Designing a nanobody against a Streptomyces carrier domain

The target is a carrier domain-containing protein from Streptomyces, possibly just one domain of it.

Target sequence: MTENTAVDTAAGTAAPHSIEAIVATLEDAIAVDRPRRDLRLTDSISQDIRLDSLALLEVLTRVEEEFGIELIDTPETYTAGTVGDLAAVIQSKVAATGADTGQAV

Starting nanobody, numbered sequentially like the target: QVQLQESGGGLVQAGGSLRLSCAASGSISSFKLNGWYRQAPGKEREQVAGITRTGVLMYADSVKGRFTISRDNDTVYLQMNSLKPEDTAVYYCAAVFVYRGGGRTIETYWGQGTQVTVSS

Computed backbone of the complex, before any changes:
């Protein structure tokens, strides 16, 4: 009747730090200095969004602040080619901080 | 209070090489990124190359295979080979700090620039 259906309380990961939530944070972080745009997981950071390294760092500092994580010294951050790749790096870093893996229960 | 000093610019014929240096004075232990940018007359400043604190290298497509960024203690270098007239620009060194304050804050320090002129 009532379900334990991975309502995000399960052994799974992070409803609060889902890929969708991370993408929304990226959209907000980019929109600080640029017109707001919707991001798709397949969008290329360099070609579709057109962030150079300095602009990317500006975005990353905002994401670091939001999630309390370290991205700028993480090499995988810079090899991420798409929004989806970057979101996965962020999700992995959030999981590694224990905020997500705190095993809510 | 970081001060950046570029050197190594000048006039060179196409196909030649130059090595730019950027020496930092003051505390640089918190740099997250060092980079080289350039601005040609009538154009916007563009990234050329970057090196992270952990050594990840980044290059603009227009310079890949010709330019190499490197870092030695408090000095950042840009080796520029196979120079072309379109590489003519003022080249700027940049260093990026991230402050831990109420909300993280990024601050970019820029050098004064060094002119690179590539004659054909």
């Amino acid at each position: 009747m009532t379900e334990n259906t991975a309502v995000d309380t399960a052994a799974g990961t992070a409803a609060p730090h889902s890929i969708e939530a991370i993408v929304a944070t990226l959209e907000d972080a980019i929109a600080v200095d640029r017109p707001r745009r919707d991001l798709r997981l397949t969008d290329s950071i360099s070609q579709d969004i057109r962030l150079d390294s300095l602009a990317l760092l500006e975005v990353l500092t905002r994401v670091e602040e939001e999630f309390g994580i370290e991205l700028i010294d993480t090499p995988e951050t810079y090899t991420a080619g798409t929004v989806g790749d970057l979101a996965a790096v962020i999700q992995s870093k959030v999981a590694a901080t224990g905020a997500d893996t705190g095993q809510a229960v | 209070q970081v001060q950046l000093q570029e050197s190594g610019g000048g006039l060179v014929q196409a196909g030649g090489s130059l090595r730019l240096s950027c020496a930092a004075s003051g505390s640089i232990s918190s740099f997250k990124l060092n980079g080289w940018y350039r601005q040609a007359p009538g154009k916007e400043r563009e990234q050329v190359a970057g090196i992270t604190r952990t050594g990840v290298l980044m290059y603009a497509d227009s310079v890949k295979g010709r330019f190499t960024i490197s870092r030695d203690n408090d000095t950042v270098y840009l080796q520029m080979n196979s120079l072309k007239p379109e590489d003519t620009a003022v080249y700027y060194c940049a260093a990026v700090f991230v402050y831990r304050g109420g909300g993280r804050t990024i601050e970019t320090y820029w050098g004064q620039g060094t002119q690179v002129t590539v004659s054909s």

All structures and outcomes here are computed predictions, and none comes from a laboratory measurement.

1. Problem: What follows from swapping T to V at position 54, in the binder's CDR2? Solution: Predicted binding is essentially unchanged. T54 rests against the target's D73, and valine keeps that contact while also reaching P75. The side chains have similar shapes, so the threonine hydroxyl seems to matter little. The starting design stays.

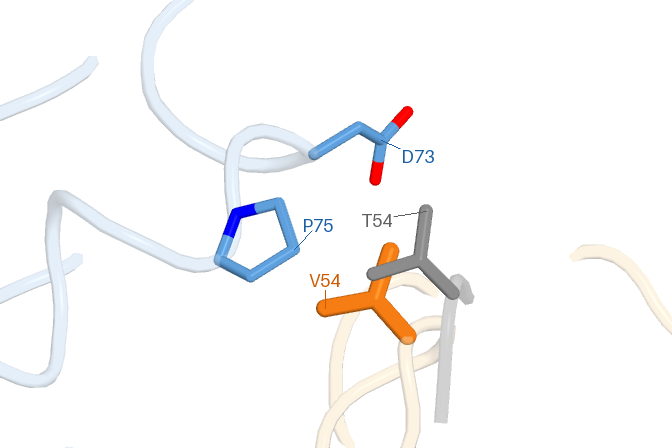
T to V at position 54 near target D73 and P75, with the old side chain gray, the new one orange and target residues blue. Dashes in these pictures mark polar contacts in a single prediction; the text follows the consensus of the predictions, so the two can differ.

2. Problem: How does the binder fare with L to T at position 33, in CDR1? Solution: Predicted binding is weaker. L33 lies against the target's helical S53 and L57. With threonine, the complex cannot be modelled reliably, so the new contacts are unknown. A shorter, more polar side chain may cover this surface poorly. Leucine stays.

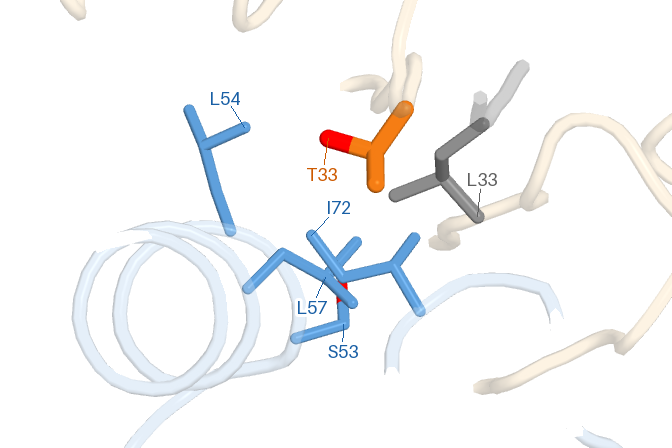
L to T at position 33, with target S53, L54, L57 and I72.

3. Problem: What is the effect of K to D at position 32, also in CDR1? Solution: The predicted effect is positive. K32 touches the target's I72 and forms a salt bridge with D73. Aspartate gives up both and puts a negative charge near D73. Elsewhere, binder R104 gains contact with target T61, while binder Y37 leaves target L54. These contacts do not readily explain the gain. This becomes the best design so far.

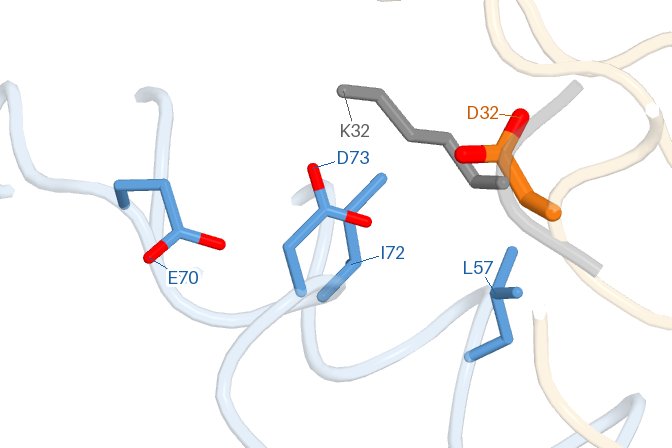
K to D at position 32, with target L57, E70, I72 and D73.

4. Problem: How does T to K at position 54 compare with the best design so far? Solution: Predicted affinity is lower. Like threonine, lysine touches the target's D73, but it forms no salt bridge. Binder L33 and V96 lose contact with target L54, although binder T108 gains it. The long side chain may disturb the fit without any compensating charge pairing. The swap is dropped.

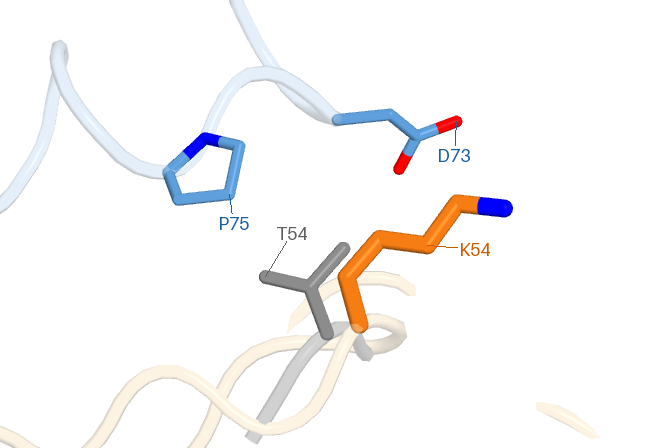
T to K at position 54, with target D73 and P75.

5. Problem: What happens when L to F at position 33 accompanies I to R at position 106, in CDR3? Solution: Predicted binding is much weaker. Phenylalanine keeps the target's S53 and L57 but loses L54. Binder I106 spans target L57, E58 and T61, whereas arginine retains only E58, with a salt bridge. Lost nonpolar contact is a plausible cause, but this design cannot separate the swaps. Neither is kept.

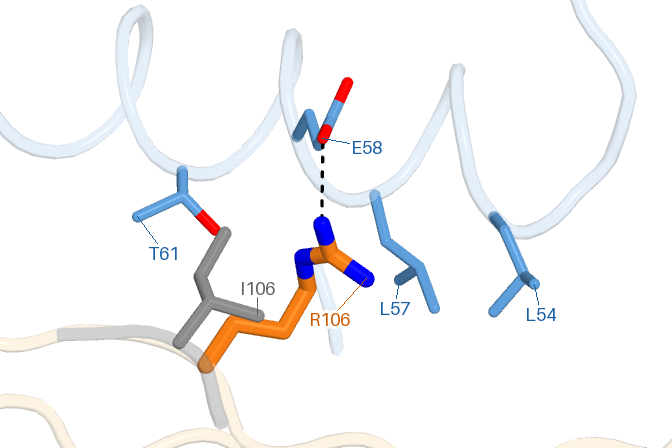
I to R at position 106, with target L54, L57, E58 and T61.

6. Problem: What does I to R at position 106 do alone? Solution: It is strongly disfavored by the calculation. Arginine forms a salt bridge with the target's E58 and a hydrogen bond with T61, but loses L57 and approaches the positively charged R62. Binder R104 also loses its backbone hydrogen bond to target E65. The new polar bonds apparently cannot replace isoleucine's fit. This swap could account for the previous result, leaving the effect of F33 unresolved. Isoleucine stays.

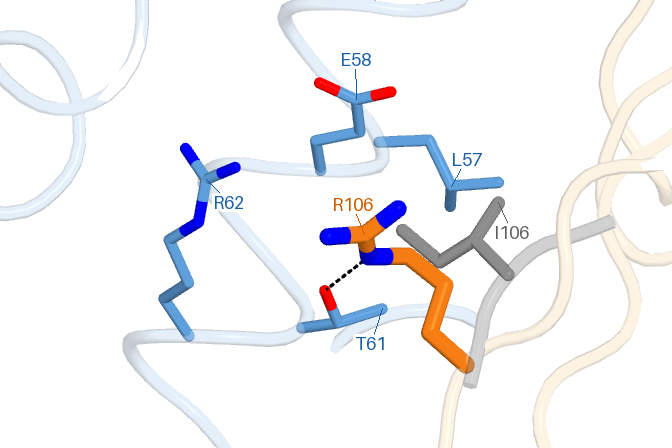
I to R at position 106, with target L57, E58, T61 and R62.

7. Problem: What comes of T to F at position 52, in CDR2? Solution: Predicted binding is improved. Threonine touches only the target's Y78, while phenylalanine also reaches S53 and L57. The large ring probably fills the space between these helical residues, outweighing losses such as binder M58's contact with target Y78. This is now the best design so far, carrying D32 and F52.

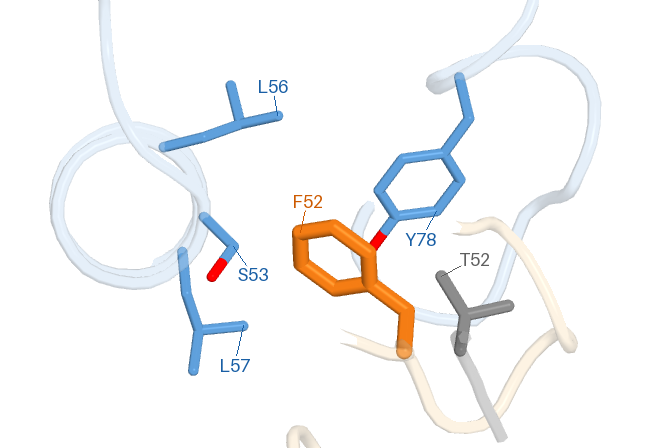
T to F at position 52, with target S53, L56, L57 and Y78.

8. Problem: What is the result of D to E at position 32 together with R to Q at position 104, in CDR3? Solution: Predicted affinity is about the same. Like D32, glutamate touches the target's L57 and sits near D73, and it adds I72. Glutamine keeps target T61, loses E65 and replaces the salt bridge to E64 with a hydrogen bond. That bridge may be dispensable, or the swaps may offset each other. Neither is carried forward.

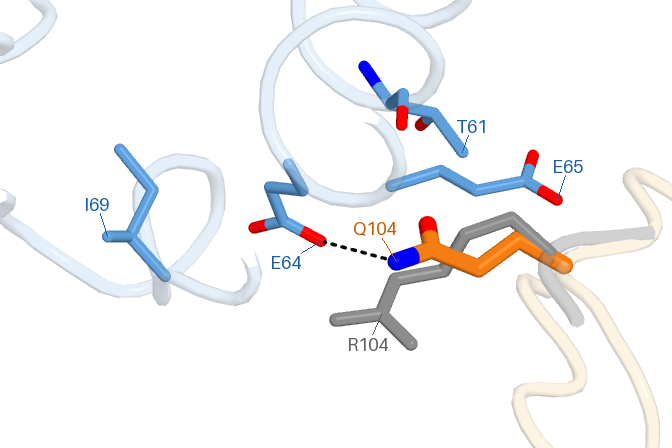
R to Q at position 104, with target T61, E64, E65 and I69.

9. Problem: How does the design respond to R to L at position 100, in CDR3? Solution: The predicted effect is negative. R100 forms salt bridges with the target's E64 and E70, while leucine finds no consistent partner. This acidic patch seems to suit a long, positively charged side chain. Arginine stays.

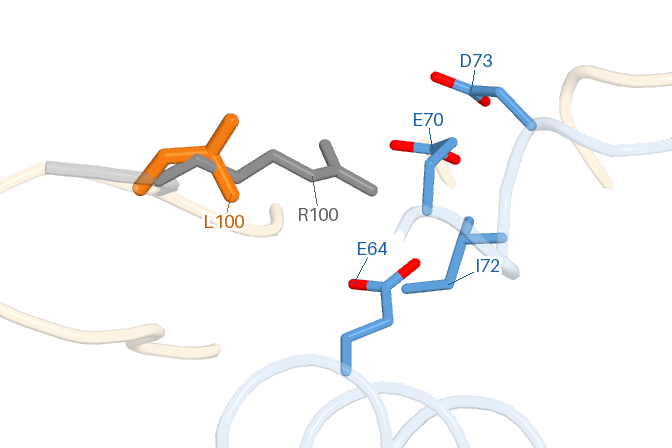
R to L at position 100, with target E64, E70, I72 and D73.

10. Problem: What happens in CDR2 with G to L at position 50 and F to L at position 52? Solution: Predicted affinity is far lower. Beforehand, G50 only grazes the target's S53, and F52 meets S53, L57 and Y78. Afterwards, the prediction gives no trustworthy arrangement of the complex. Crowding at position 50, loss of the ring, or both could be responsible. Both swaps are dropped.

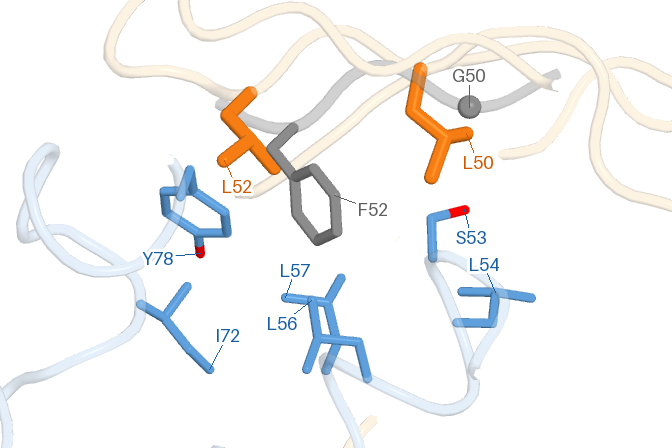
G to L at position 50 and F to L at position 52, with target S53, L54, L56, L57, I72 and Y78.

11. Problem: What if F to L at position 52 is paired with G to E at position 103, in CDR3? Solution: Predicted binding is greatly reduced. Leucine keeps the target's L57 and Y78 but loses S53, and binder V98 comes away from target L57. G103 only brushes target E65, and glutamate makes no lasting contact. Poorer filling and added negative charge near an acidic surface may both contribute. Neither swap is kept.

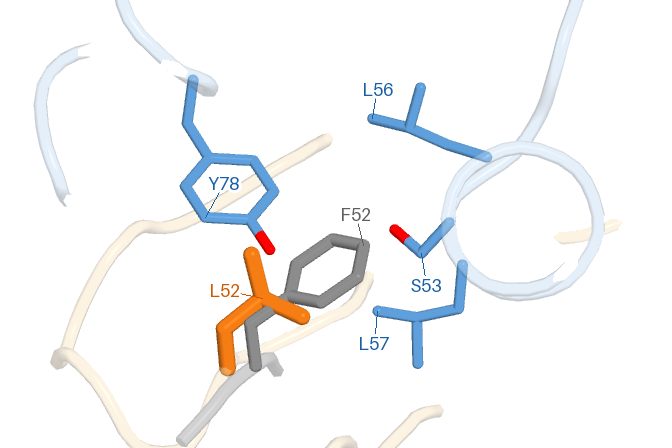
F to L at position 52, with target S53, L56, L57 and Y78.

12. Problem: How do V to L at position 56, in CDR2, and R to K at position 104 fare together? Solution: The pair is disfavored by the calculation. Leucine touches the target's Y78, as valine does. Lysine preserves arginine's contacts with target T61, E64 and E65, including the E64 salt bridge, and adds a backbone hydrogen bond to E65. The contacts do not explain the decline. The best design so far stands.

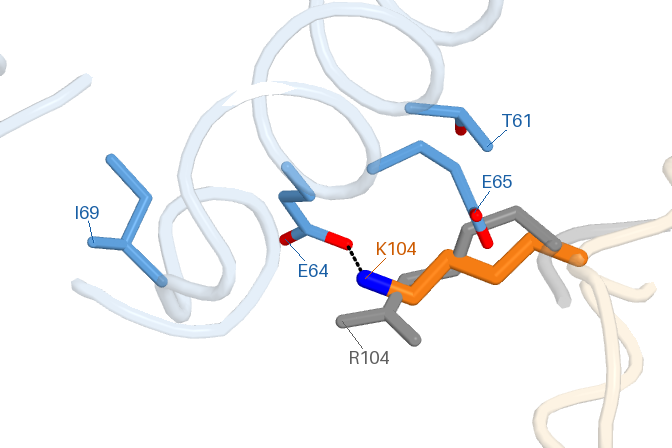
R to K at position 104, with target T61, E64, E65 and I69.

13. Problem: What does T to E at position 54 bring? Solution: Predicted binding is weaker. Threonine now touches the target's D73 and Y78, while glutamate loses Y78 and sets its negative charge beside D73. Binder R100 also trades its salt bridge with target E64 for one with D73. Repulsion may contribute, but since lysine also loses ground and valine does not, a compact, uncharged side chain seems the better fit. Threonine stays.

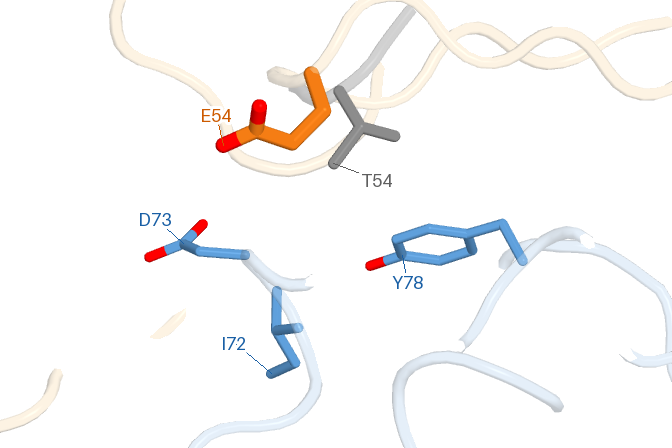
T to E at position 54, with target I72, D73 and Y78.

14. Problem: What is the outcome of L to Q at position 33? Solution: The predicted effect is strongly negative. Leucine contacts the target's S53, L54 and L57. Glutamine loses L54, though it adds hydrogen bonds to the side chain and backbone of S53. Taken with the threonine result, this suggests that nonpolar coverage matters more here than hydrogen bonding. The swap is dropped.

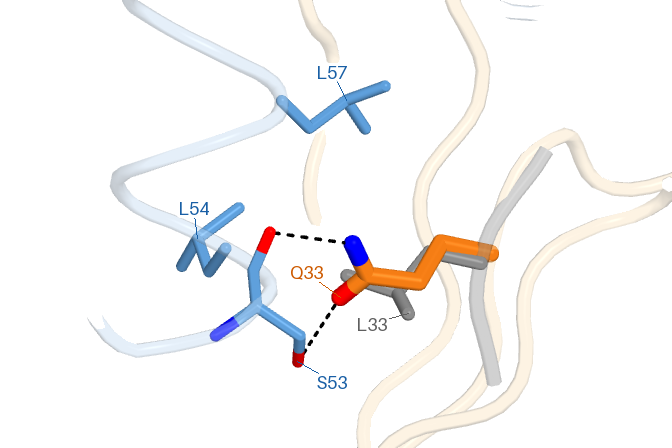
L to Q at position 33, with target S53, L54 and L57.

15. Problem: What follows from G to R at position 103 with R to Y at position 104? Solution: Predicted affinity is higher. Like glycine, R103 hardly reaches the target's E65. Tyrosine keeps target T61, E64 and E65, gives up the E64 salt bridge and gains a backbone hydrogen bond to E65. The lysine design has that bond too, so it is unlikely to be the whole explanation. The ring may fit the helix well, or R103 may complement the acidic surroundings, but neither swap is isolated. Both join the best design so far.

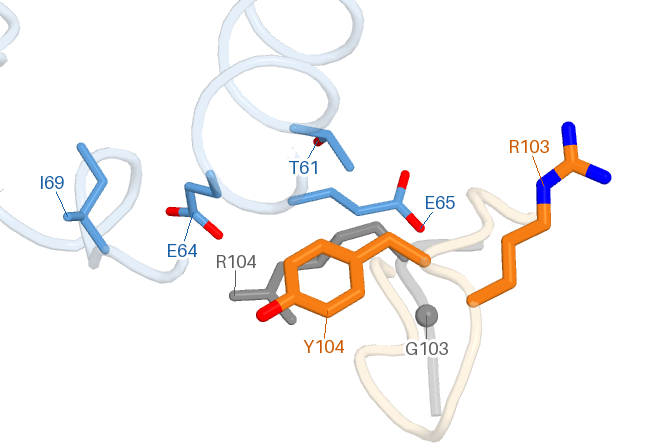
G to R at position 103 and R to Y at position 104, with target T61, E64, E65 and I69.

16. Problem: What happens with F to L at position 52 and T to I at position 108, in CDR3? Solution: Predicted binding is reduced. Leucine retains the target's Y78 but loses S53 and L57. Isoleucine makes fuller contact with target L54, which threonine only skims. Every design with L52 loses ground, which points toward the missing ring, although that swap is never made alone. Neither swap is kept.

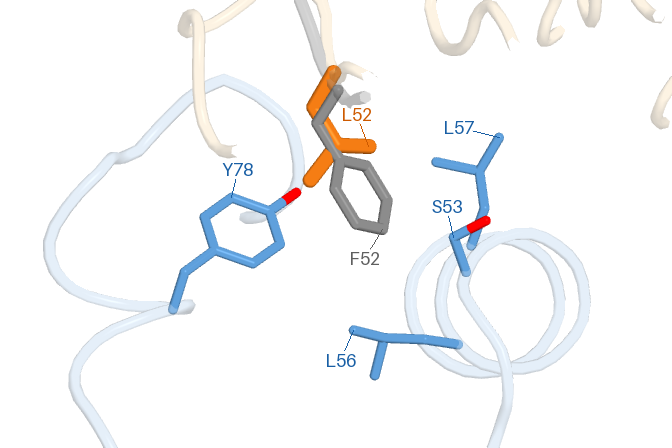
F to L at position 52, with target S53, L56, L57 and Y78.

The best design overall is design 15, with K to D at position 32, T to F at position 52, G to R at position 103 and R to Y at position 104. Its interface is modelled with confidence, and its predicted binding is far stronger than that of the starting nanobody.

Final sequence: QVQLQESGGGLVQAGGSLRLSCAASGSISSFDLNGWYRQAPGKEREQVAGIFRTGVLMYADSVKGRFTISRDNDTVYLQMNSLKPEDTAVYYCAAVFVYRGGRYTIETYWGQGTQVTVSS

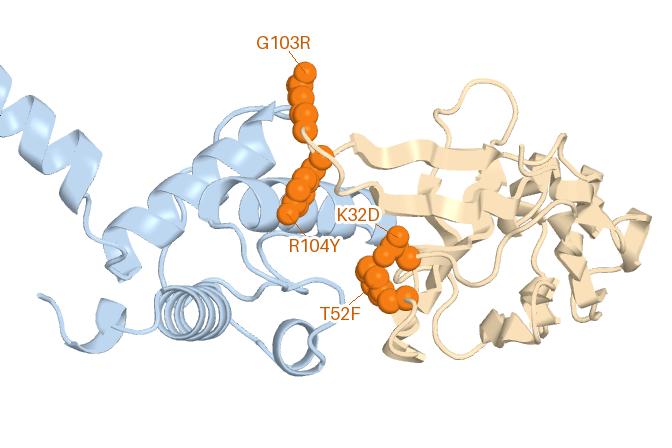
The whole final complex, with the target pale blue, the binder pale orange and the side chains that differ from the start as orange spheres.

For this target, the predictions favor nonpolar coverage of the helical surface around its S53, L54, L57, T61 and Y78. On the binder, that means leucine at 33, phenylalanine at 52 and isoleucine at 106. Binder V96 and V98 also meet target L57, and framework Q47 hydrogen bonds to target S53, though these positions are untested.

Near the target's acidic E64, E65 and E70, the predictions favor binder R100 and the pairing of R103 with Y104. Beside target D73, they favor a compact, uncharged residue at binder position 54 and, despite the like charges, aspartate over lysine at 32. They disfavor polar replacements at binder position 33, arginine at 106, long charged side chains at 54, leucine at 100 and the tested combinations with leucine at 52. In these models, a new salt bridge or hydrogen bond does not make up for lost nonpolar contact at the center of the interface.